# Designing a minibinder against crystal protein ET79

The target was crystal protein ET79 from an unclassified Kitasatospora, or possibly one domain of it: MQKIRTLAASAIACGALVLTAAPAQARPAAVPVAAAAVPVTAAAAVPAADEAARSTWVTVFNKTTKPLALAGNRLLHGCWMDNRTPQSWVNSRGAVMFASESCGFMTGTEGEVTYNINEGGQVHLTWNNPYSGANSYTCTVPSGYSCVYSGGSGNSAQVTFTFTKD

The starting design was a 69-residue minibinder: QKALSEEEREEKEKRIRELAKKIQKLKDEIKGFAKDGELTMEELQIMKPLFKKIEKYEEEMDELAKELQ

Backbone model:
Amino acid sequence: MQKIRTLAASAIACGALVLTAAPAQARPAAVPVAAAAVPVTAAAAVPAADEAARSTWVTVFNKTTKPLALAGNRLLHGCWMDNRTPQSWVNSRGAVMFASESCGFMTGTEGEVTYNINEGGQVHLTWNNPYSGANSYTCTVPSGYSCVYSGGSGNSAQVTFTFTKD
Amino acid sequence: QKALSEEEREEKEKRIRELAKKIQKLKDEIKGFAKDGELTMEELQIMKPLFKKIEKYEEEMDELAKELQ
Repeated sequence: MQKIRTLAASAIACGALVLTAAPAQARPAAVPVAAAAVPVTAAAAVPAADEAARSTWVTVFNKTTKPLALAGNRLLHGCWMDNRTPQSWVNSRGAVMFASESCGFMTGTEGEVTYNINEGGQVHLTWNNPYSGANSYTCTVPSGYSCVYSGGSGNSAQVTFTFTKD
Repeated sequence: QKALSEEEREEKEKRIRELAKKIQKLKDEIKGFAKDGELTMEELQIMKPLFKKIEKYEEEMDELAKELQ
């Protein structure tokens, strides 16, 4: 049910996305359309582009004595938020936060991160905040460790992966 | 399903714009934490309620959007 909140801002911003013809349909601000007679009010009527339809803020809480080193990251959908790419290092007993967001029309955000555990093994975590459907998460760890996640509901989701030693 | 008056539609649309502003203020506040990517336990405790408020506002916006359809 969480996903029914899709693009409420988009539909709302137009009052059904300006399904009426009243606002000009040439929407995005700063579009260099040579039709110079149109005031920029049509662009101003478009909801501010700062409305990400989906975002996922990921907290990794390393409750072990082993630091984690970033081994890889990938977004299957969406973009990294500005200045919110994964850090290269997670201290023992430390926490980090990174975030991705939808970028593009009617899309979500989905990604994965892998850490090397100091002295061996890997943590692999995934998140998916799709345009339609429920948010989903995985965390895979070696034998001898546990990983659980909490939170992560909503369109602007925050999920915490807690990594512990058994 | 009952059709909404023009006044009812305008009121709901106004509320949605107000909620969008509240959400943006919360997102701006959240952006002030963990700027180097490291997060303290104090920051985490402050940030979690902010995300909860955003979720509540998003739920209200979603409900209003359904009513406008």

The site spanned target strands carrying Trp57, Thr59, Phe61, Ala95 to Met97 and Ser156 to Thr160, with neighbouring loops around Arg84 and Ser153. The binder met it with two helices and their connecting loop, whose backbone hydrogen-bonded to the target's Arg84, Gln87, Ala95 and Met97. All complexes described here were modelled, and the binding outcomes are predictions from those models, not measurements.

## The helices and the target's strands

Mutating the binder's Met41 to Glu, in the second helix, was predicted to be helpful. Methionine had rested against the target's Phe61. Glutamate kept that contact and added a salt bridge to the target's Lys63, which suggests that its carbon chain suited the ring while its charged tip suited the lysine. The binder also shifted, bringing its Ala34 against the target's Met97 and its Leu44 against the target's Phe61. This variant became the current lead.

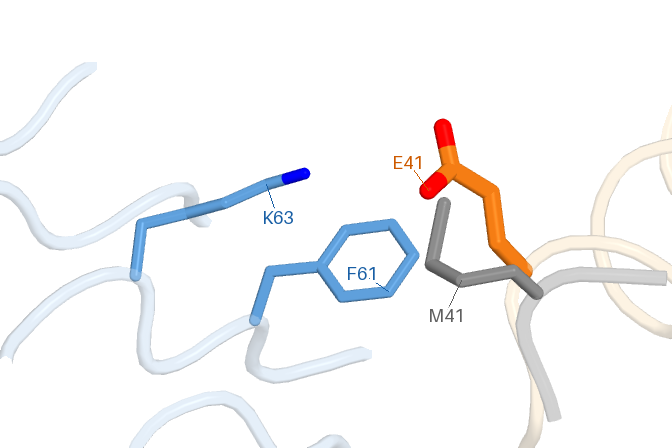
Met41 to Glu beside the target's Phe61 and Lys63, with the old side chain gray, the new one orange and target residues blue. Here and below, any dashes link polar atoms that lie close in one sampled model; the description keeps to bonds found in a majority of the models.

Ile16 to Phe in the first helix, together with Lys48 to Asn in the second, was predicted to be harmful. Position 16 traded contact with the target's Ala45 for Pro47. Lys48 had grazed the target's Ser150, Gln158 and Thr160, whereas the shorter asparagine brushed only Gln158. The binder moved, and neither mutation could be singled out as the cause.

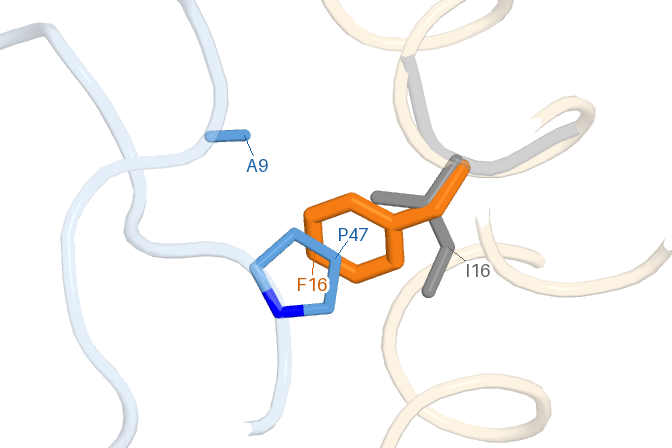
Ile16 to Phe near the target's Ala9 and Pro47, with the old binder overlaid on the new pose.

A variant combining Glu41 to Asn with Leu44 to Val was predicted to be very harmful. Asparagine, shorter and uncharged, held neither Phe61 nor Lys63 of the target, although Val44 still reached Phe61. The binder's Ala34 also left the target's Met97. The losses at position 41 offered a plausible explanation, but the valine may have contributed.

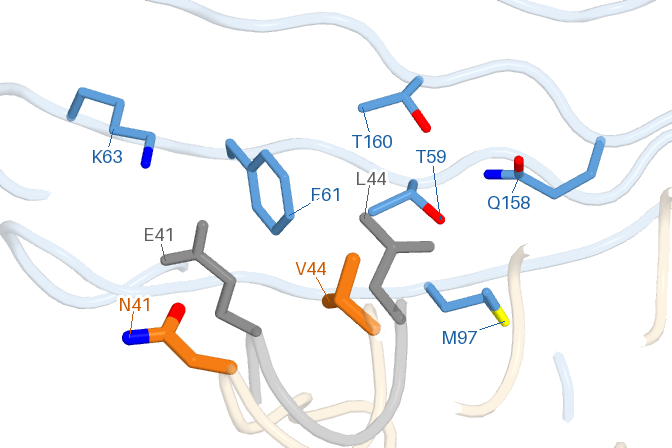
Leu44 to Val and Glu41 to Asn, with the target's Thr59, Phe61, Lys63, Met97, Gln158 and Thr160.

For Glu58 to Met, farther along the second helix, the prediction was very harmful. Glutamate had hydrogen-bonded to the target's Ser156 and to the backbone of Asn155 and Ser156. The variant could not be placed reliably on the target, so its contacts were unknown. Methionine is a poor substitute for a carboxylate as a hydrogen-bond acceptor, and its introduction probably removed a polar anchor.

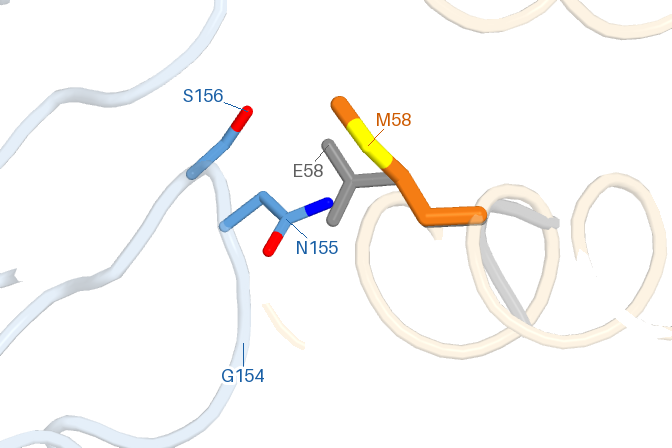
Glu58 to Met, overlaid on the earlier design's pose, beside the target's Gly154, Asn155 and Ser156.

Changing Phe51 to Met in the same helix was predicted to be very harmful. The ring had lain against the target's Trp57 and Gln158, and methionine retained only Gln158. The binder shifted, and its Glu55 no longer nestled against the target's Ser153. A flexible hydrophobic chain apparently could not replace a broad aromatic surface beside the tryptophan.

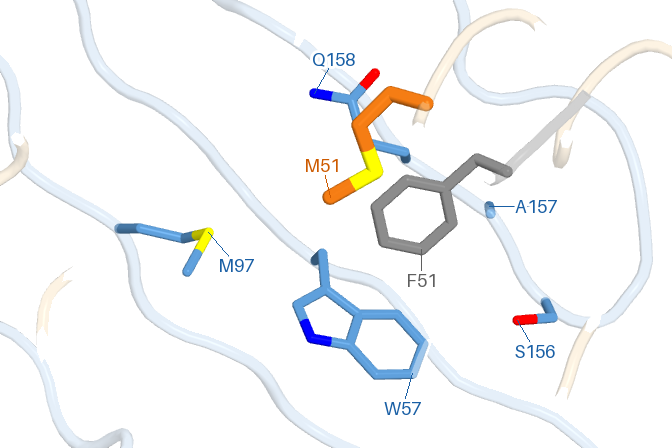
Phe51 to Met among the target's Trp57, Met97, Ser156, Ala157 and Gln158.

The pairing of Lys27 to Arg, in the first helix, with Glu41 to Leu was predicted to be very harmful. Arginine preserved the lysine's hydrogen bond to the target's Ser156. Leucine still met the target's Phe61 but could form no salt bridge with Lys63, and the binder's Leu44 slipped off Phe61. Hydrophobic contact alone may have been insufficient at position 41, though the arginine's effect was not separated.

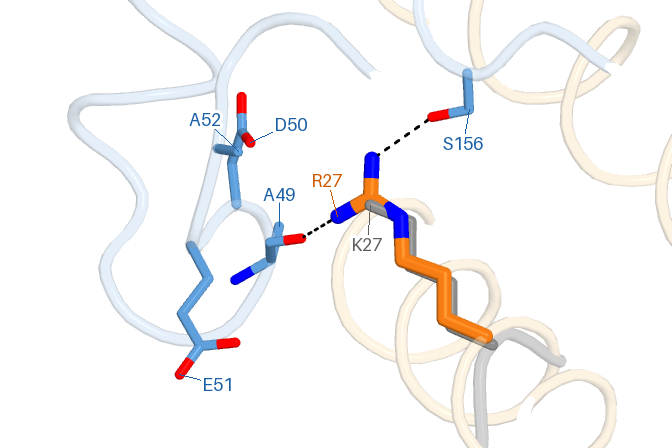
Lys27 to Arg near the target's Ala49, Asp50, Glu51, Ala52 and Ser156.

Ile54 to Phe and Met61 to Gln, both in the second helix, were together predicted to be very harmful. Ile54 had only skimmed the target's Ser156, and Met61 had no persistent contact. No dependable placement emerged for the variant. Those sparse contacts did not explain the result, although changing hydrophobic residues may have disturbed how the binder's helices fitted together.

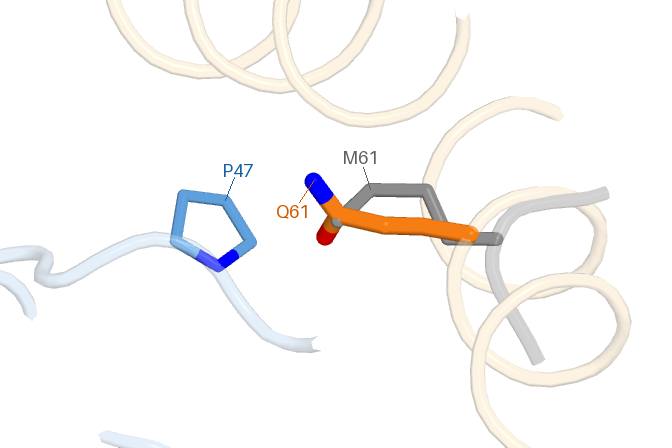
Met61 to Gln near the target's Pro47, with the variant overlaid on the earlier design's pose.

On its own, Glu41 to Ser was predicted to be very harmful. The small serine lost both the contact with the target's Phe61 and the salt bridge to Lys63, and the binder moved. This variant isolated position 41. Alongside the methionine, asparagine and leucine results, it suggested that reach and negative charge were valuable together.

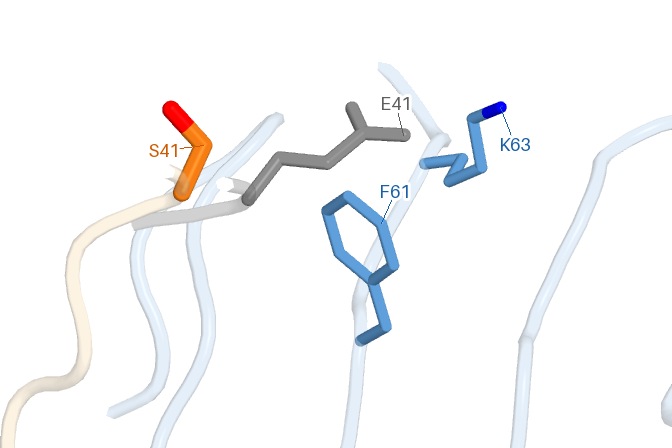
Glu41 to Ser beside the target's Phe61 and Lys63.

## The binder's connecting loop

Lys35 to Trp was predicted to be very harmful. Lysine had brushed the target's Asn83 and Arg84, and tryptophan only brushed Arg84. The clearer losses lay elsewhere: the binder's Asp36 gave up its backbone hydrogen bond to the target's Gln87, and binder residues Leu39 and Glu55 lost packing against the target's Thr59 and Ser153, respectively. The bulky ring may have unsettled the loop without finding a useful surface.

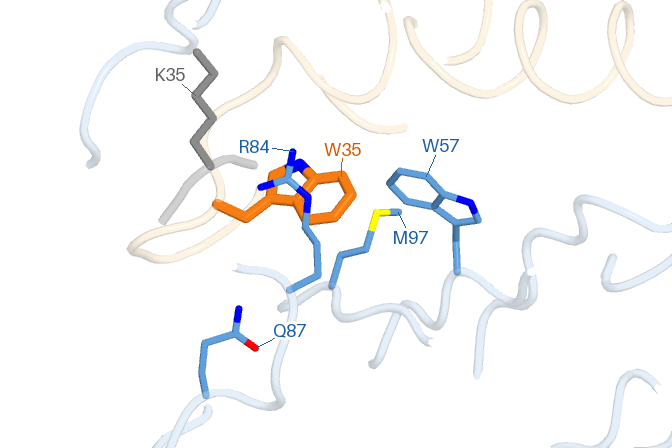
Lys35 to Trp with the target's Trp57, Arg84, Gln87 and Met97, the old binder overlaid on the new pose.

Introducing Phe33 to Trp along with Ala34 to Ile was predicted to be harmful. Position 33 lost its backbone hydrogen bond to the target's Arg84. Isoleucine kept the alanine's bond to Arg84 and contact with the target's Met97, and also leaned on Arg84. As the binder shifted, its Glu55 separated from the target's Ser153. The added bulk may have displaced the loop, but either mutation could have been responsible.

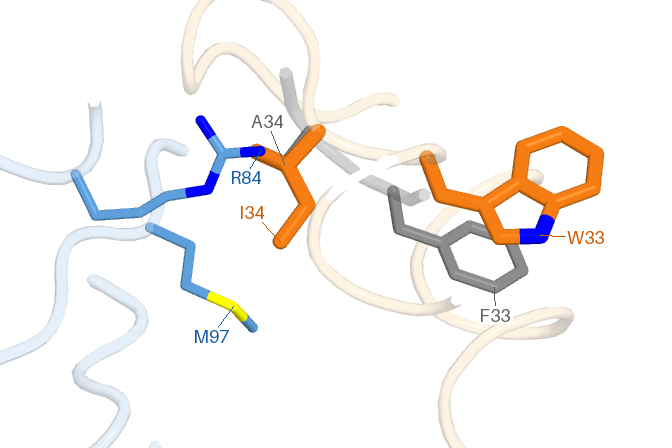
Ala34 to Ile and Phe33 to Trp beside the target's Arg84 and Met97.

Leu39 to Val, with Gln69 to Arg at the binder's C-terminus, was predicted to be helpful. Valine kept the backbone hydrogen bond to the target's Ala95 and the contacts with Ala95 and Met97, while exchanging Thr59 for Val96. Beta-branched residues favour extended backbones, which may have suited this pairing with a target strand. Neither residue at position 69 had a lasting target contact, but no variant separated the two mutations. Both were carried forward in what became the current lead.

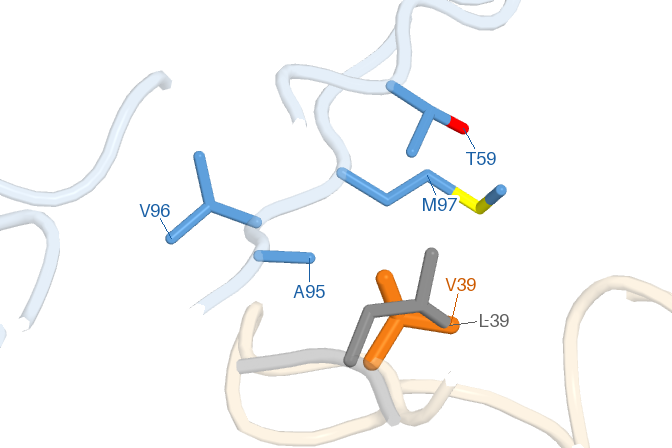
Leu39 to Val beside the target's Thr59, Ala95, Val96 and Met97.

The prediction for Ala34 to Val was very harmful. Valine itself kept the backbone hydrogen bond to the target's Arg84 and the contact with Met97. However, the binder's Phe33 and Glu38 lost backbone hydrogen bonds to the target's Arg84 and Gln87, respectively, and its Val39 left Met97. As in the isoleucine variant, a branched side chain here seemed to keep its own contacts at its neighbours' expense.

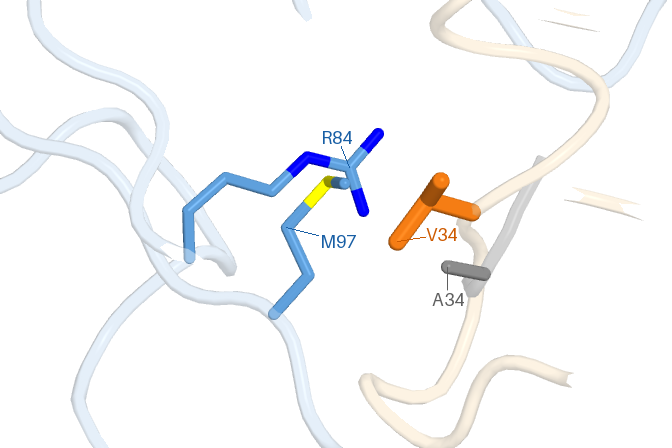
Ala34 to Val near the target's Arg84 and Met97, with the old binder overlaid on the new pose.

## Helix surfaces and the interface rim

Ala65 to Ile, late in the second helix, was predicted to be harmless, leaving the design about level with the current lead. Neither residue engaged the target steadily. Elsewhere, the binder's Ile16 gained contact with the target's Pro47, while its Glu38 lost the backbone bond to the target's Gln87. The mutation was not kept.

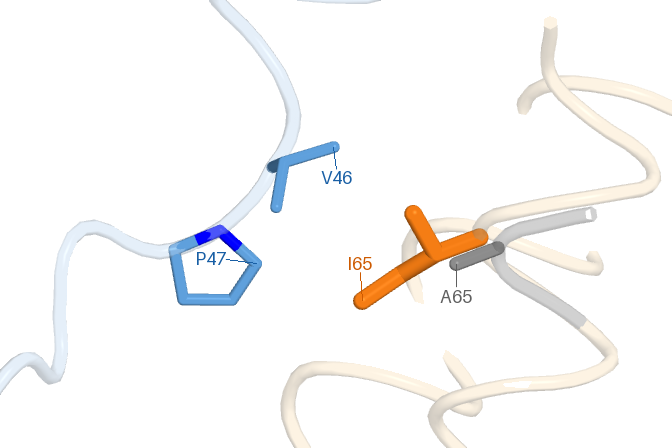
Ala65 to Ile near the target's Val46 and Pro47.

Lys48 to Gln was predicted to be harmless, with no clear gain. Where lysine had grazed the target's Gln158 and Thr160, glutamine hydrogen-bonded to Gln158. An exposed hydrogen bond competes with water, which may explain why it brought so little. The current lead stood.

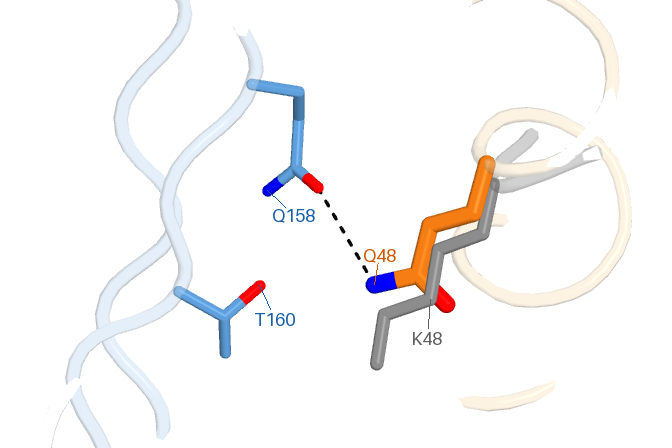
Lys48 to Gln beside the target's Gln158 and Thr160.

Together, Gln24 to Lys in the first helix and Asp62 to Ala in the second were predicted to be harmless. Position 24 had no regular target contact before or after, and alanine removed only a faint touch on the target's Asn155. With so little changed at the interface, neither mutation was retained.

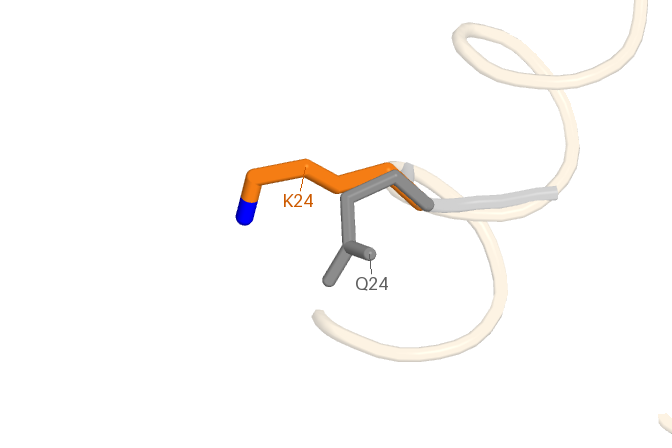
Gln24 to Lys, with no target residue close enough to be drawn.

Near the end of the second helix, Glu67 to Gln was predicted to be neutral. Neither side chain held the target, so the charge probably mattered little. The binder shifted and its Glu38 lost the backbone bond to the target's Gln87 at no evident cost. The current lead was unchanged.

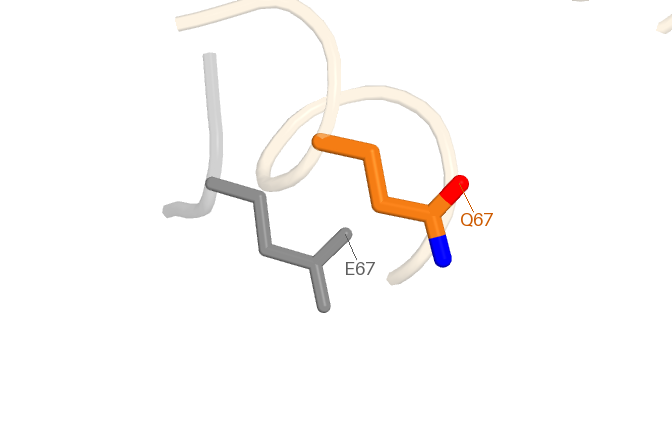
Glu67 to Gln, with no target residue within drawing range.

A variant carrying Arg17 to Tyr in the first helix was predicted to be harmless. Like the arginine, the aromatic ring found no stable partner on the target. The bond between the binder's Glu38 and the target's Gln87 again disappeared, suggesting that it was dispensable. The tyrosine was not adopted.

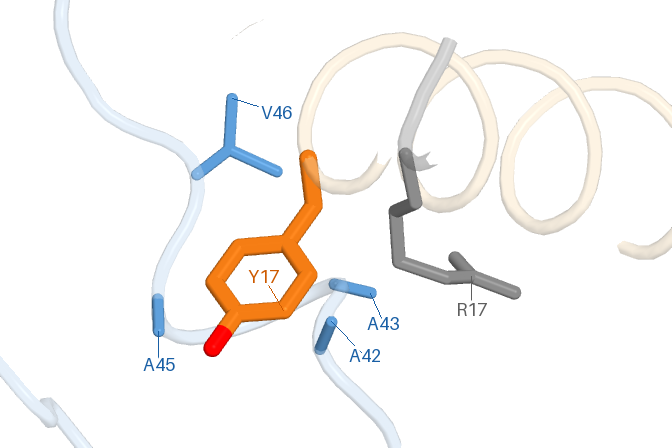
Arg17 to Tyr near the target's Ala42, Ala43, Ala45 and Val46.

Lys35 to Glu in the loop, combined with Leu44 to Tyr, was predicted to be harmless but no improvement. Glutamate brushed the target's Asn83 and Arg84 much as lysine had. Tyrosine extended beyond the target's Phe61 to Thr59 and Thr160, hydrogen-bonding to the latter. Meanwhile, the binder's Glu41 and Glu55 lost contact with the target's Phe61 and Gly154, respectively, so gains and losses may have cancelled. Neither mutation was kept.

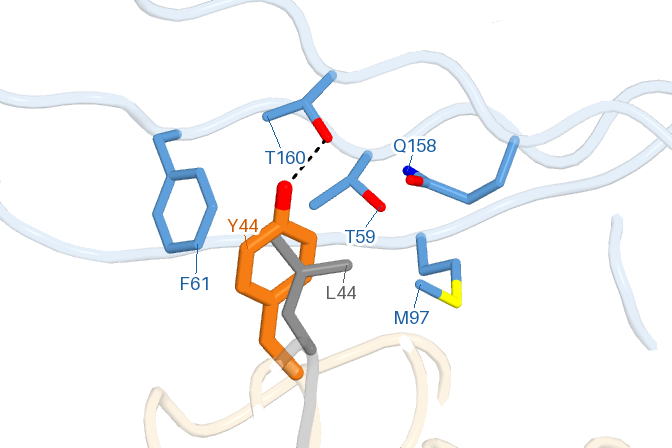
Leu44 to Tyr among the target's Thr59, Phe61, Met97, Gln158 and Thr160.

## The complex as a whole

The best design overall carried Leu39 to Val, Met41 to Glu and Gln69 to Arg: QKALSEEEREEKEKRIRELAKKIQKLKDEIKGFAKDGEVTEEELQIMKPLFKKIEKYEEEMDELAKELR

It was predicted to bind far better than the starting design, with a confidently modelled interface. Its Glu41 still lay against the target's Phe61, but the salt bridge to Lys63 was not evident in this model, leaving that explanation tentative.

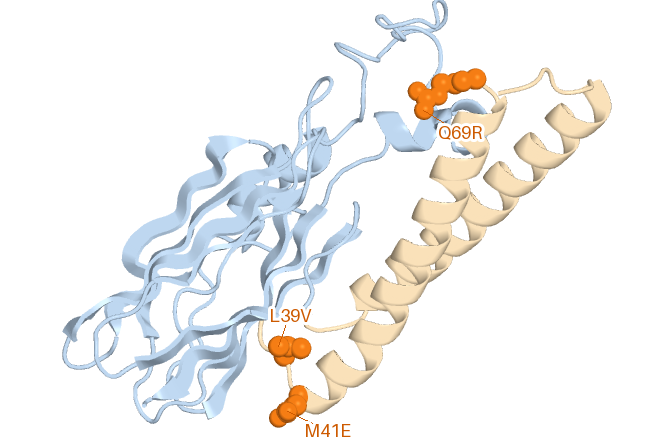
The final complex, with the target pale blue, the binder pale orange and side chains that differ from the start as orange spheres.

## What this target wants from a binder

The predictions favoured a binder loop whose backbone hydrogen-bonded to the target's Arg84, Gln87, Ala95 and Met97. That loop fared best with a small alanine at position 34 and, subject to its untested companion mutation, valine at 39. Branched residues at 34 and tryptophan at 35 were disfavoured.

In the second helix, the predictions favoured glutamate at 41 beside the target's Phe61 and Lys63, aromatic phenylalanine at 51 against its Trp57, and glutamate at 58 accepting hydrogen bonds around its Ser156. Shorter or uncharged residues at 41 and methionine at 51 or 58 were the substitutions to avoid, as was the joint change at 54 and 61. The binder's Ile30, Met47 and Glu55, never mutated, supplied further contacts with the target's Trp57, Met97 and Ser153, respectively.

Binder positions 17, 24, 62, 65 and 67 tolerated the changes tried, and variants adding hydrogen bonds at 44 or 48 brought no predicted gain. Overall, the models favoured preserving the loop's backbone pairing and the helical anchors over adding bulk or contacts at the rim.